# Mutating an antibody Fv against a MarR family regulator

The starting design was an antibody Fv modelled against a MarR family transcriptional regulator from Pseudomonadota.

Target sequence: MFTVQRIYAYRPDPEQTAVFIDRLYPRGIRKEVFATALWLKDITPSANLRRWYHENPAEHFDGFVSRYHEELHGDTEQTAIRQLLELERQHGSILLLTAVKDPHHSHVSALEQFLGTSFEYRD

Starting design: VH: DVKLVESGGGLVKLGGSLKLSCAASGFTFSYFIMSWVRQTPEKRLELVATIKGSKGTIYHPDTMKGRFTISRDNAKNTLYLQMSSLKSEDTALYYCARRVASYTIPMDYWGQGTTLTVSS VL: DVVMTQTPLSLPVSLGDPASISCRSSQSLVNSFGFTFLHWYLQKPGQSPKLLIYKMPPDDSGVPDKFSGSGSGTDFTLKISRVEAEDQGVYFCSQTLKDPITFGGGTKLEIK

This is the structural model for those sequences.
């Protein structure tokens, strides 16, 4: 099971396996807090794709999802996906962390769609 | 700076009991998985026990089950190991170690250790 | 339990020479995703073990250039490019793939 939470609301819990799924280090997060999560950079959209999306988010989102799904078929990205799925298999529940303001309309929801599973979203 | 200080070791007779303590500072103790690892006189390293959170999700290797109990007090930043029915093979230097919580990762910080000697 | 076997047990090395330490596991330490669950520690005389090879977030590495790890499956090697007095101690390998975590028997590196 995957649960999504913004890293700014994250309180580390030794019982919970946490994975950070953004490309950039989250501003304002203490290193001690960040150290409790696995940083899975290779599952994230490329810098070029993220920059293109942010030039016009409303018009570019559908194209962003399609291009991100194409990137996810790459060797590097497939390795990261297998790592994430193995963590879920081993630990049962994975907390996905993001700095994104609206995870429902982002690379997080695009990843959810690609994996063909449902994420539980927290505030 | 991360600091782990073990105490409570000593000389104990066969079948005896002893409680070890580890004082933690320099980090938010409740965020981390904690483990006890021992080093035998032959210098071999062995995991003794692991505790994840205040609820006490615990792992013991089969050889340690029933005799050793790991616990923690997050309010006091302290890790404990209660040992009973001590055997000669329990003679070792006992280390407190910190682990990252999100997946299986090595111990990134170790204390200086406290020595337990079990005499016949 | 996963058995970790280190060789050699004792490694006398001349100052400035390279050194190589081997670790073999009874099971593969590489999962189906290609990750290796093998780690190296150095225990200097009178000190506790210290993690030698570990990536630290955010992308900062605490591993000196002189140390490199390699290997696959069940066979792993720690290489030290140029041994200095500060490198003396006992080197341990450890696996974290399968509980309980297990350690190799150690390799004592000494300057002769």
């Amino acid at each position: 099971m995957f649960t999504v939470q913004r890293i700014y609301a994250y309180r580390p819990d030794p019982e919970q396996t946490a994975v950070f799924i953004d490309r950039l280090y989250p501003r304002g997060i203490r290193k001690e807090v960040f150290a409790t999560a696995l940083w899975l950079k290779d599952i994230t959209p490329s810098a070029n794709l993220r920059r293109w999306y942010h030039e016009n988010p409303a018009e570019h989102f559908d194209g962003f999802v399609s291009r991100y799904h194409e990137e996810l078929h790459g060797d590097t990205e497939q390795t990261a996906i297998r790592q994430l799925l193995e963590l879920e298999r081993q630990h049962g529940s994975i907390l996905l962390l993001t700095a994104v303001k609206d995870p429902h309309h982002s690379h997080v929801s695009a990843l959810e769609q690609f994996l063909g599973t449902s994420f539980e979203y927290r505030d | 700076d991360v600091k782990l200080v073990e105490s409570g070791g000593g000389l104990v007779k066969l079948g005896g009991s002893l409680k070890l303590s580890c004082a933690a500072s320099g980090f938010t103790f409740s965020y981390f998985i904690m483990s006890w690892v021992r080093q035998t006189p032959e210098k071999r390293l062995e995991l003794v026990a692991t505790i994840k959170g205040s609820k006490g999700t615990i792992y013991h290797p089969d050889t340690m089950k029933g005799r050793f109990t790991i616990s923690r007090d997050n309010a006091k930043n302290t890790l404990y190991l209660q040992m009973s029915s001590l055997k000669s093979e329990d003679t070792a230097l006992y280390y407190c170690a910190r682990r990252v919580a999100s997946y299986t990762i090595p111990m990134d910080y170790w204390g200086q250790g406290t020595t337990l000697t079990v005499s016949s | 339990d996963v058995v970790m076997t280190q060789t050699p047990l004792s490694l006398p090395v001349s100052l400035g020479d390279p050194a190589s330490i081997s670790c073999r596991s009874s099971q593969s330490l590489v999962n189906s995703f290609g990750f290796t669950f093998l780690h190296w520690y150095l225990q200097k005389p009178g000190q506790s073990p210290k993690l030698l090879i570990y990536k630290m977030p955010p992308d900062d590495s605490g591993v000196p250039d002189k140390f490199s790890g390699s290997g696959s499956g069940t066979d792993f090697t720690l290489k030290i490019s140029r041994v200095e007095a500060e490198d003396q101690g006992v080197y341990f390998c450890s696996q974290t793939l399968k509980d309980p975590i297990t350690f190799g028997g150690g390799t004592k590196l000494e300057i002769k």

Numbering is sequential along each chain. Binder residues are marked HC (heavy chain) or LC (light chain), and unmarked residues are the target's.

CDR-H1 lay against a short target helix, where HC T28 hydrogen-bonded to E32 and HC Y31 and HC F32 covered P12, E32 and T36 between them. CDR-H2 held E15 in a nearby loop, while CDR-H3 rested on P14 and T36. LC F33 and LC F35 met a second helix around Q83, and CDR-L2 reached Y25, F34 and K41.

All structures, and every gain or loss in binding, were computed rather than measured.

## HC T28V/S30H

HC T28V/S30H lowered predicted affinity relative to the starting design, and the variant could not be placed reliably. HC T28 had hydrogen-bonded to E32 through both backbone and side chain, whereas HC S30 only grazed P14. Valine has threonine's shape without its hydroxyl, so a lost hydrogen bond was a plausible cost.

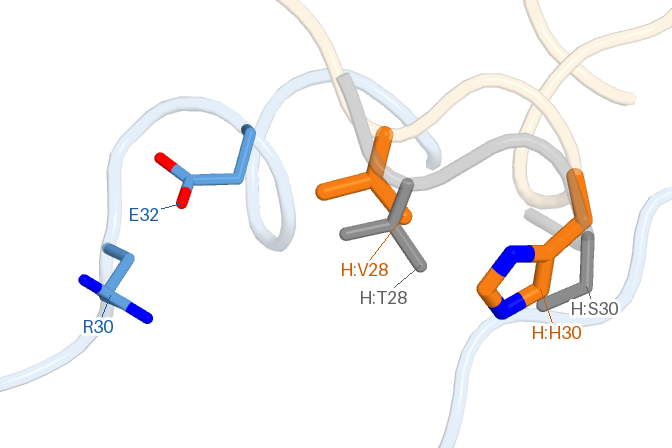
HC T28V/S30H near target R30 and E32, with old side chains in gray, new ones in orange and target residues in blue. These views use one predicted model apiece and draw its polar contacts as dashes; the text counts only contacts that most of the models share.

## HC K52G/Y103M and LC F33D

Combining HC K52G/Y103M with LC F33D was predicted to be damaging, and no dependable pose emerged. Glycine removed the lysine that had lain against E15, and HC Y103 had only brushed L87 and H91. Aspartate replaced a ring packed on R82, Q83 and E86, possibly bringing repulsion from that glutamate.

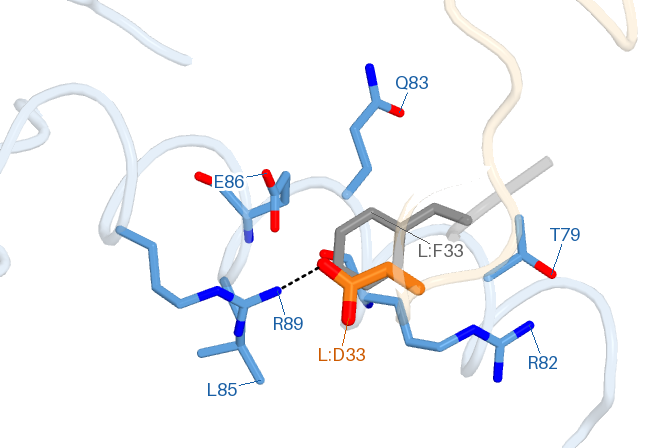
LC F33D beside target R82, Q83 and E86.

## LC F35H/P58L/D59M

With LC F35H/P58L/D59M, predicted affinity was lower and the binding mode uncertain. The original residues had contacted Q83, Y25 and K41, respectively. Methionine could not reproduce the aspartate's salt bridge to K41, although any of the three mutations might have contributed.

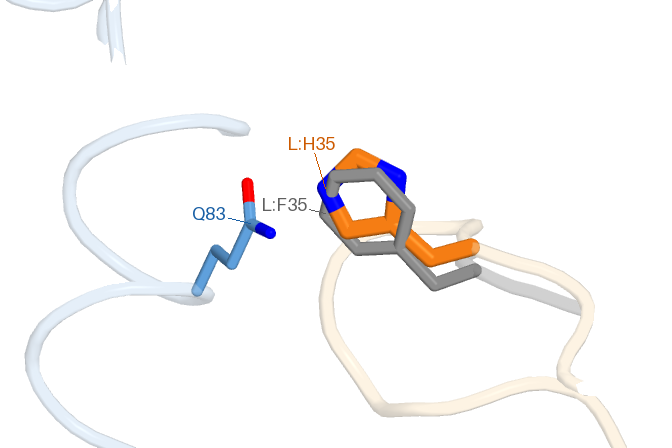
LC F35H near target Q83, with the variant laid onto the earlier pose.

## HC F27Y/Y31L/G56D

The HC F27Y/Y31L/G56D variant had lower predicted affinity and no trustworthy placement. Leucine took away the ring that had covered P12 and E32. HC F27 and HC G56 had been marginal contacts, but an aspartate at the latter position may have sat uncomfortably near the acidic E15.

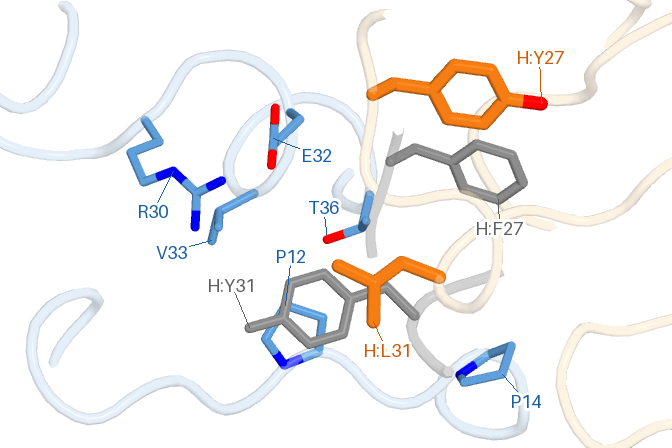
HC F27Y/Y31L near target P12, P14, E32 and V33.

## HC I33L and LC P58I

Pairing HC I33L with LC P58I was predicted to be damaging, leaving the complex poorly defined. HC I33 had only skimmed P14, while LC P58 had rested on Y25. Proline restrains the backbone, so replacing it may have loosened CDR-L2.

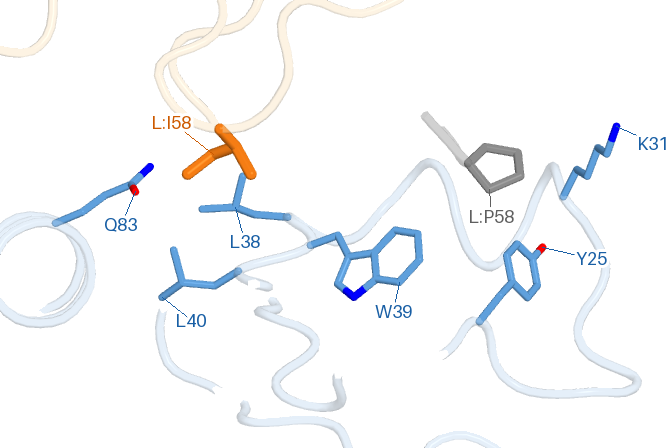
LC P58I near target Y25 and K31, with the variant overlaid on the earlier pose.

## HC G53K/S102N

Predicted affinity fell with HC G53K/S102N, and the model offered no convincing pose. HC G53 had made a backbone hydrogen bond to E15, and HC S102 lay just within reach of T36 and L38. Lysine might seem a good partner for glutamate, but a side chain here may have obstructed the close backbone approach.

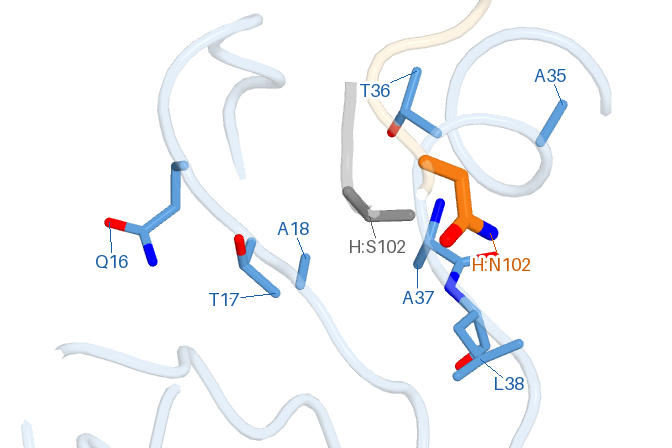
HC S102N beside target T36, A37 and L38.

## HC F32Y and LC F35R

HC F32Y with LC F35R gave much higher predicted affinity, and this variant became the current lead. The contacts did not readily explain the gain. HC F32 had packed on E32 and T36, yet the tyrosine only grazed P14 and E32, and the arginine touched Q83 more lightly than the phenylalanine had. Elsewhere, HC Y31 spread onto V33 and T36, while LC P58 left Y25.

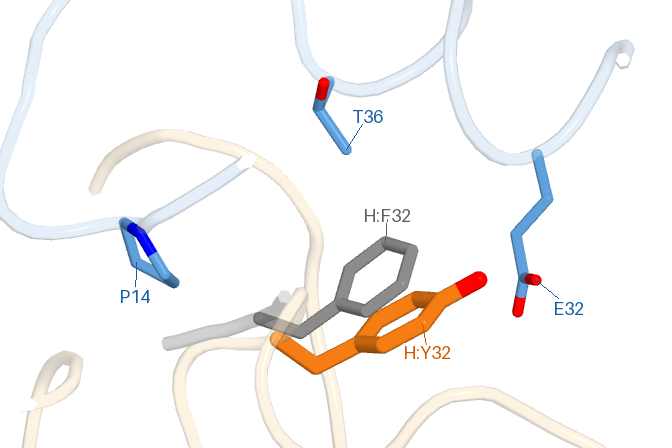
HC F32Y among target P14, E32 and T36.

## HC Y31I/I33F

Against the current lead, HC Y31I/I33F was predicted to be severely damaging, with no reliable pose. HC Y31 had spanned P12, E32, V33 and T36, a surface that a short, branched isoleucine would probably cover poorly. Phenylalanine also added bulk where HC I33 already met P14.

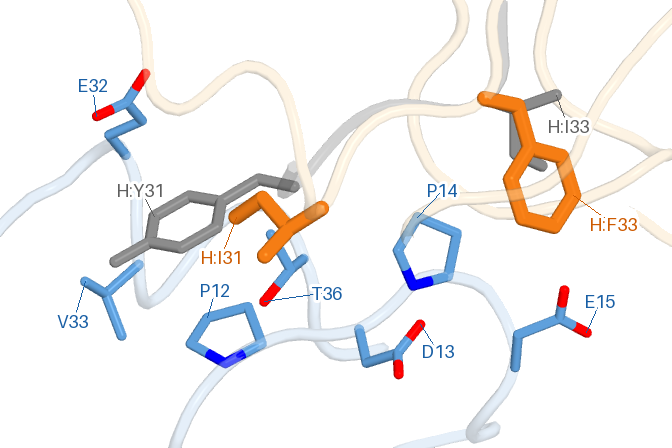
HC Y31I/I33F near target P12, P14, E32 and V33, superposed on the earlier pose.

## HC S102N and LC F33M/R35F

HC S102N together with LC F33M/R35F was predicted to be advantageous, and all three mutations were carried into the current lead. Where serine had made no stable contact, HC N102 packed on A37 and hydrogen-bonded to its backbone, a job well suited to an amide. LC M33 gave up R82 but kept Q83 and E86, adding a backbone hydrogen bond to Q83. The restored LC F35, like the arginine, only brushed Q83, and HC Y31 lost T36.

HC S102N had earlier accompanied a predicted loss, so its partner HC G53K, or the different background, may have been responsible then.

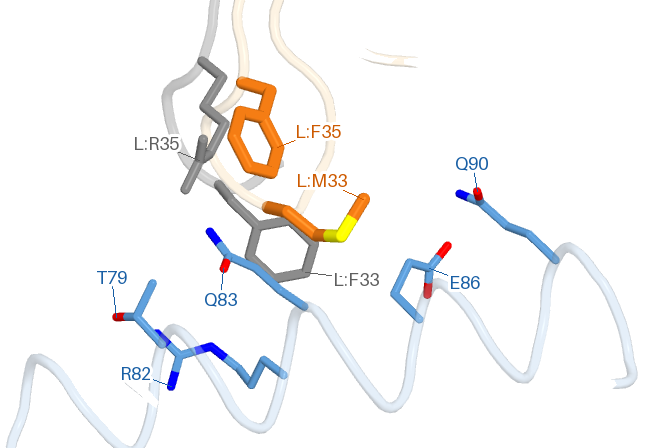
LC F33M/R35F beside target R82, Q83 and E86.

## HC Y32E/N102H

Predicted affinity dropped sharply with HC Y32E/N102H, and the Fv could not be positioned with confidence. In the current lead, HC Y32 both packed on and hydrogen-bonded to target E32, so glutamate probably set like charges against each other. Histidine also replaced the amide that had bonded to the A37 backbone.

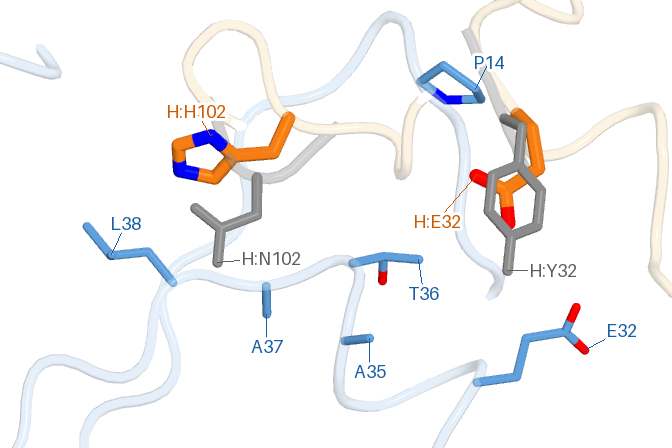
HC Y32E/N102H near target E32, T36 and A37, with the variant placed on the earlier pose.

## HC Y31W and LC F35L/D59H

For HC Y31W with LC F35L/D59H, predicted affinity was lower. Tryptophan still covered P12, E32 and V33 but lacked the hydrogen bond that HC Y31 made to R30 in the current lead. Histidine gave up the LC D59 salt bridge, by now with K31, and HC T28 lost a hydrogen bond to E32. Leucine kept the faint Q83 contact, so the missing polar interactions seemed the likelier cause.

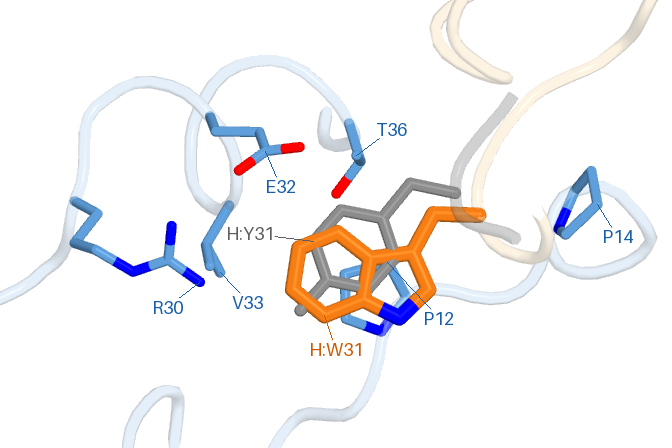
HC Y31W among target P12, R30, E32 and V33.

## HC G53A/N102P and LC M33F

HC G53A/N102P plus LC M33F was predicted to be highly damaging, and the Fv shifted on the target. Alanine lost the backbone bond to E15, and proline, which cannot donate a hydrogen bond, lay on F34 and A35 instead of A37. LC F33 sat on P12, E32 and V33, far from the methionine's place at Q83, while HC T28 and HC Y31 both let go of E32. As with lysine earlier, a side chain at HC position 53 may have been too much.

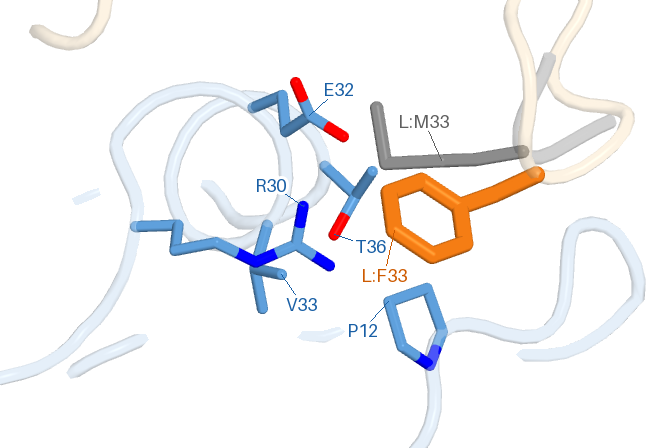
LC M33F near target P12, E32 and V33, with the old binder laid onto the new pose.

## HC Y31F and LC M33K

The combination of HC Y31F and LC M33K lowered predicted affinity. Phenylalanine kept the ring contacts and added T36, but had no hydroxyl for R30. Lysine found no stable partner, despite the nearby E86, where methionine had engaged both that residue and Q83. HC Y32 also lost its bond to E32. New contacts from HC I33 to P14 and from HC Y103 to H91 apparently did not compensate.

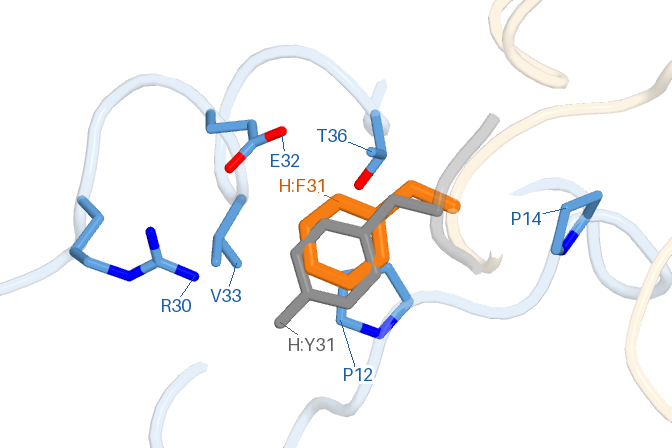
HC Y31F beside target P12, R30, V33 and T36.

## HC N102S and LC M33Y/D59R

Predicted affinity was much lower for HC N102S with LC M33Y/D59R. The shorter serine lost A37 and merely grazed T36. Tyrosine packed on Q83 but kept neither the backbone bond nor the E86 contact. Arginine reversed the charge that had paired with K31 and made no lasting contact. These losses seemingly outweighed small gains elsewhere, including a backbone bond from HC S54 to D13.

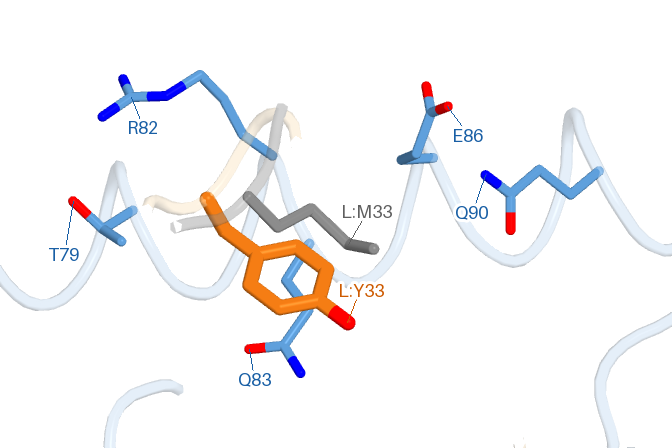
LC M33Y near target R82, Q83 and E86.

## HC N102V and LC F35Y

HC N102V with LC F35Y was predicted to be damaging. Valine touched more of the target than asparagine had, lying across T36, A37 and L38, but its side chain could not hydrogen-bond to the A37 backbone. Tyrosine lost the already faint contact with Q83. The result suggested that added packing was a poor substitute for that bond.

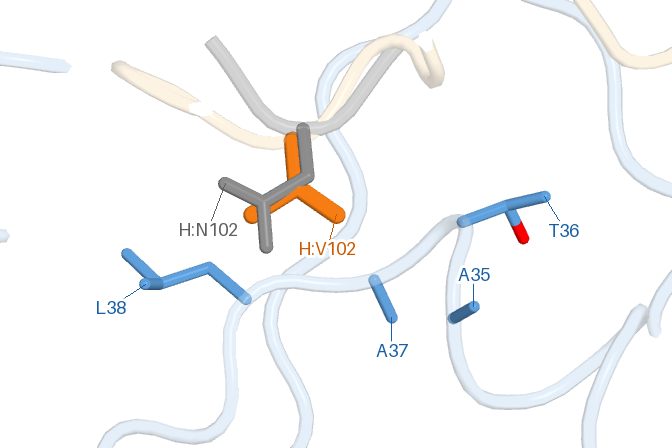
HC N102V against target T36, A37 and L38.

## HC T28R/I105V and LC F35N

Introducing HC T28R/I105V and LC F35N reduced predicted affinity considerably. Arginine kept the backbone bond to E32 and formed a salt bridge with it, but also came close to the positive R30. The smaller HC V105 and LC N35 lost light contacts with A35 and Q83, respectively. HC Y32 no longer bonded to E32, and HC N102 left A37, so the salt bridge appeared to come at the expense of the wider network.

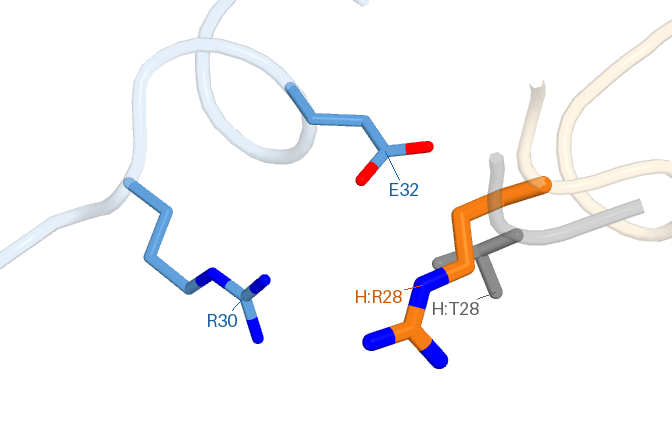
HC T28R near target R30 and E32.

## HC I33Y/G56H/V100I

HC I33Y/G56H/V100I was predicted to be very damaging and yielded no credible pose. The original residues had made only glancing contacts with P14, E15 and A35, respectively. Every replacement was larger, so crowding was a reasonable guess, though no structure confirmed it.

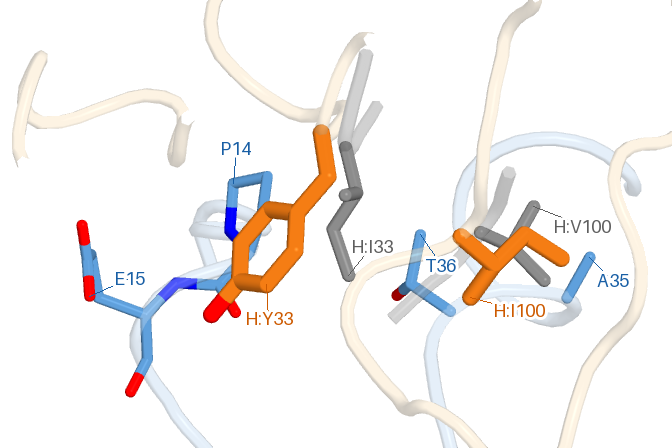
HC I33Y/V100I near target P14, E15 and A35, with the variant laid over the earlier pose.

## The resulting design and the target's preferences

The best design carried HC F32Y/S102N and LC F33M, with LC position 35 back at phenylalanine. Its interface was confidently modelled, and its predicted affinity was much higher than at the start.

Final design: VH: DVKLVESGGGLVKLGGSLKLSCAASGFTFSYYIMSWVRQTPEKRLELVATIKGSKGTIYHPDTMKGRFTISRDNAKNTLYLQMSSLKSEDTALYYCARRVANYTIPMDYWGQGTTLTVSS VL: DVVMTQTPLSLPVSLGDPASISCRSSQSLVNSMGFTFLHWYLQKPGQSPKLLIYKMPPDDSGVPDKFSGSGSGTDFTLKISRVEAEDQGVYFCSQTLKDPITFGGGTKLEIK

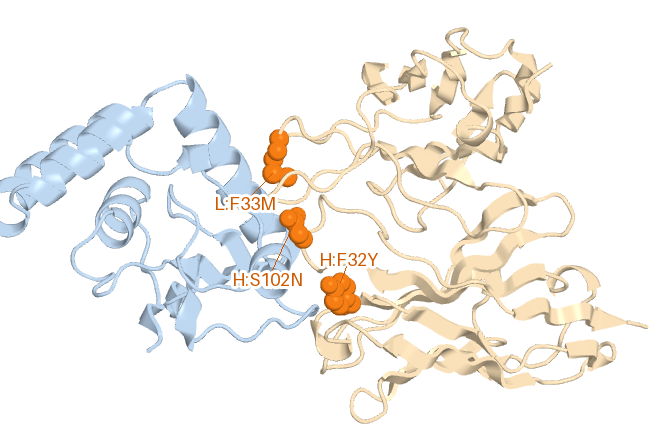
The final complex, with the target in pale blue, the binder in pale orange and side chains that differ from the start as orange spheres.

Because every variant combined mutations, preferences at single positions remained inferences. Around target E32, the predictions favored neutral hydrogen-bonding side chains: HC T28 and HC Y32 for the glutamate itself, and HC Y31 to cover P12 and V33 while bonding to R30. They also favored HC G53, whose backbone held E15 alongside HC K52, HC K55 and HC T57, and an amide at HC position 102 for the A37 backbone.

On the light chain, the preferred residues were a flexible, uncharged LC M33 against Q83 and E86, LC P58 against Y25 and K31, and an acidic LC D59 to pair with K31. LC position 35 made little contact and showed no clear preference.

The predictions argued against acidic side chains facing E15, E32 or E86, arginine beside R30 or K31, replacing either CDR-H2 glycine, adding bulk near P14, and trading hydrogen bonds for extra packing.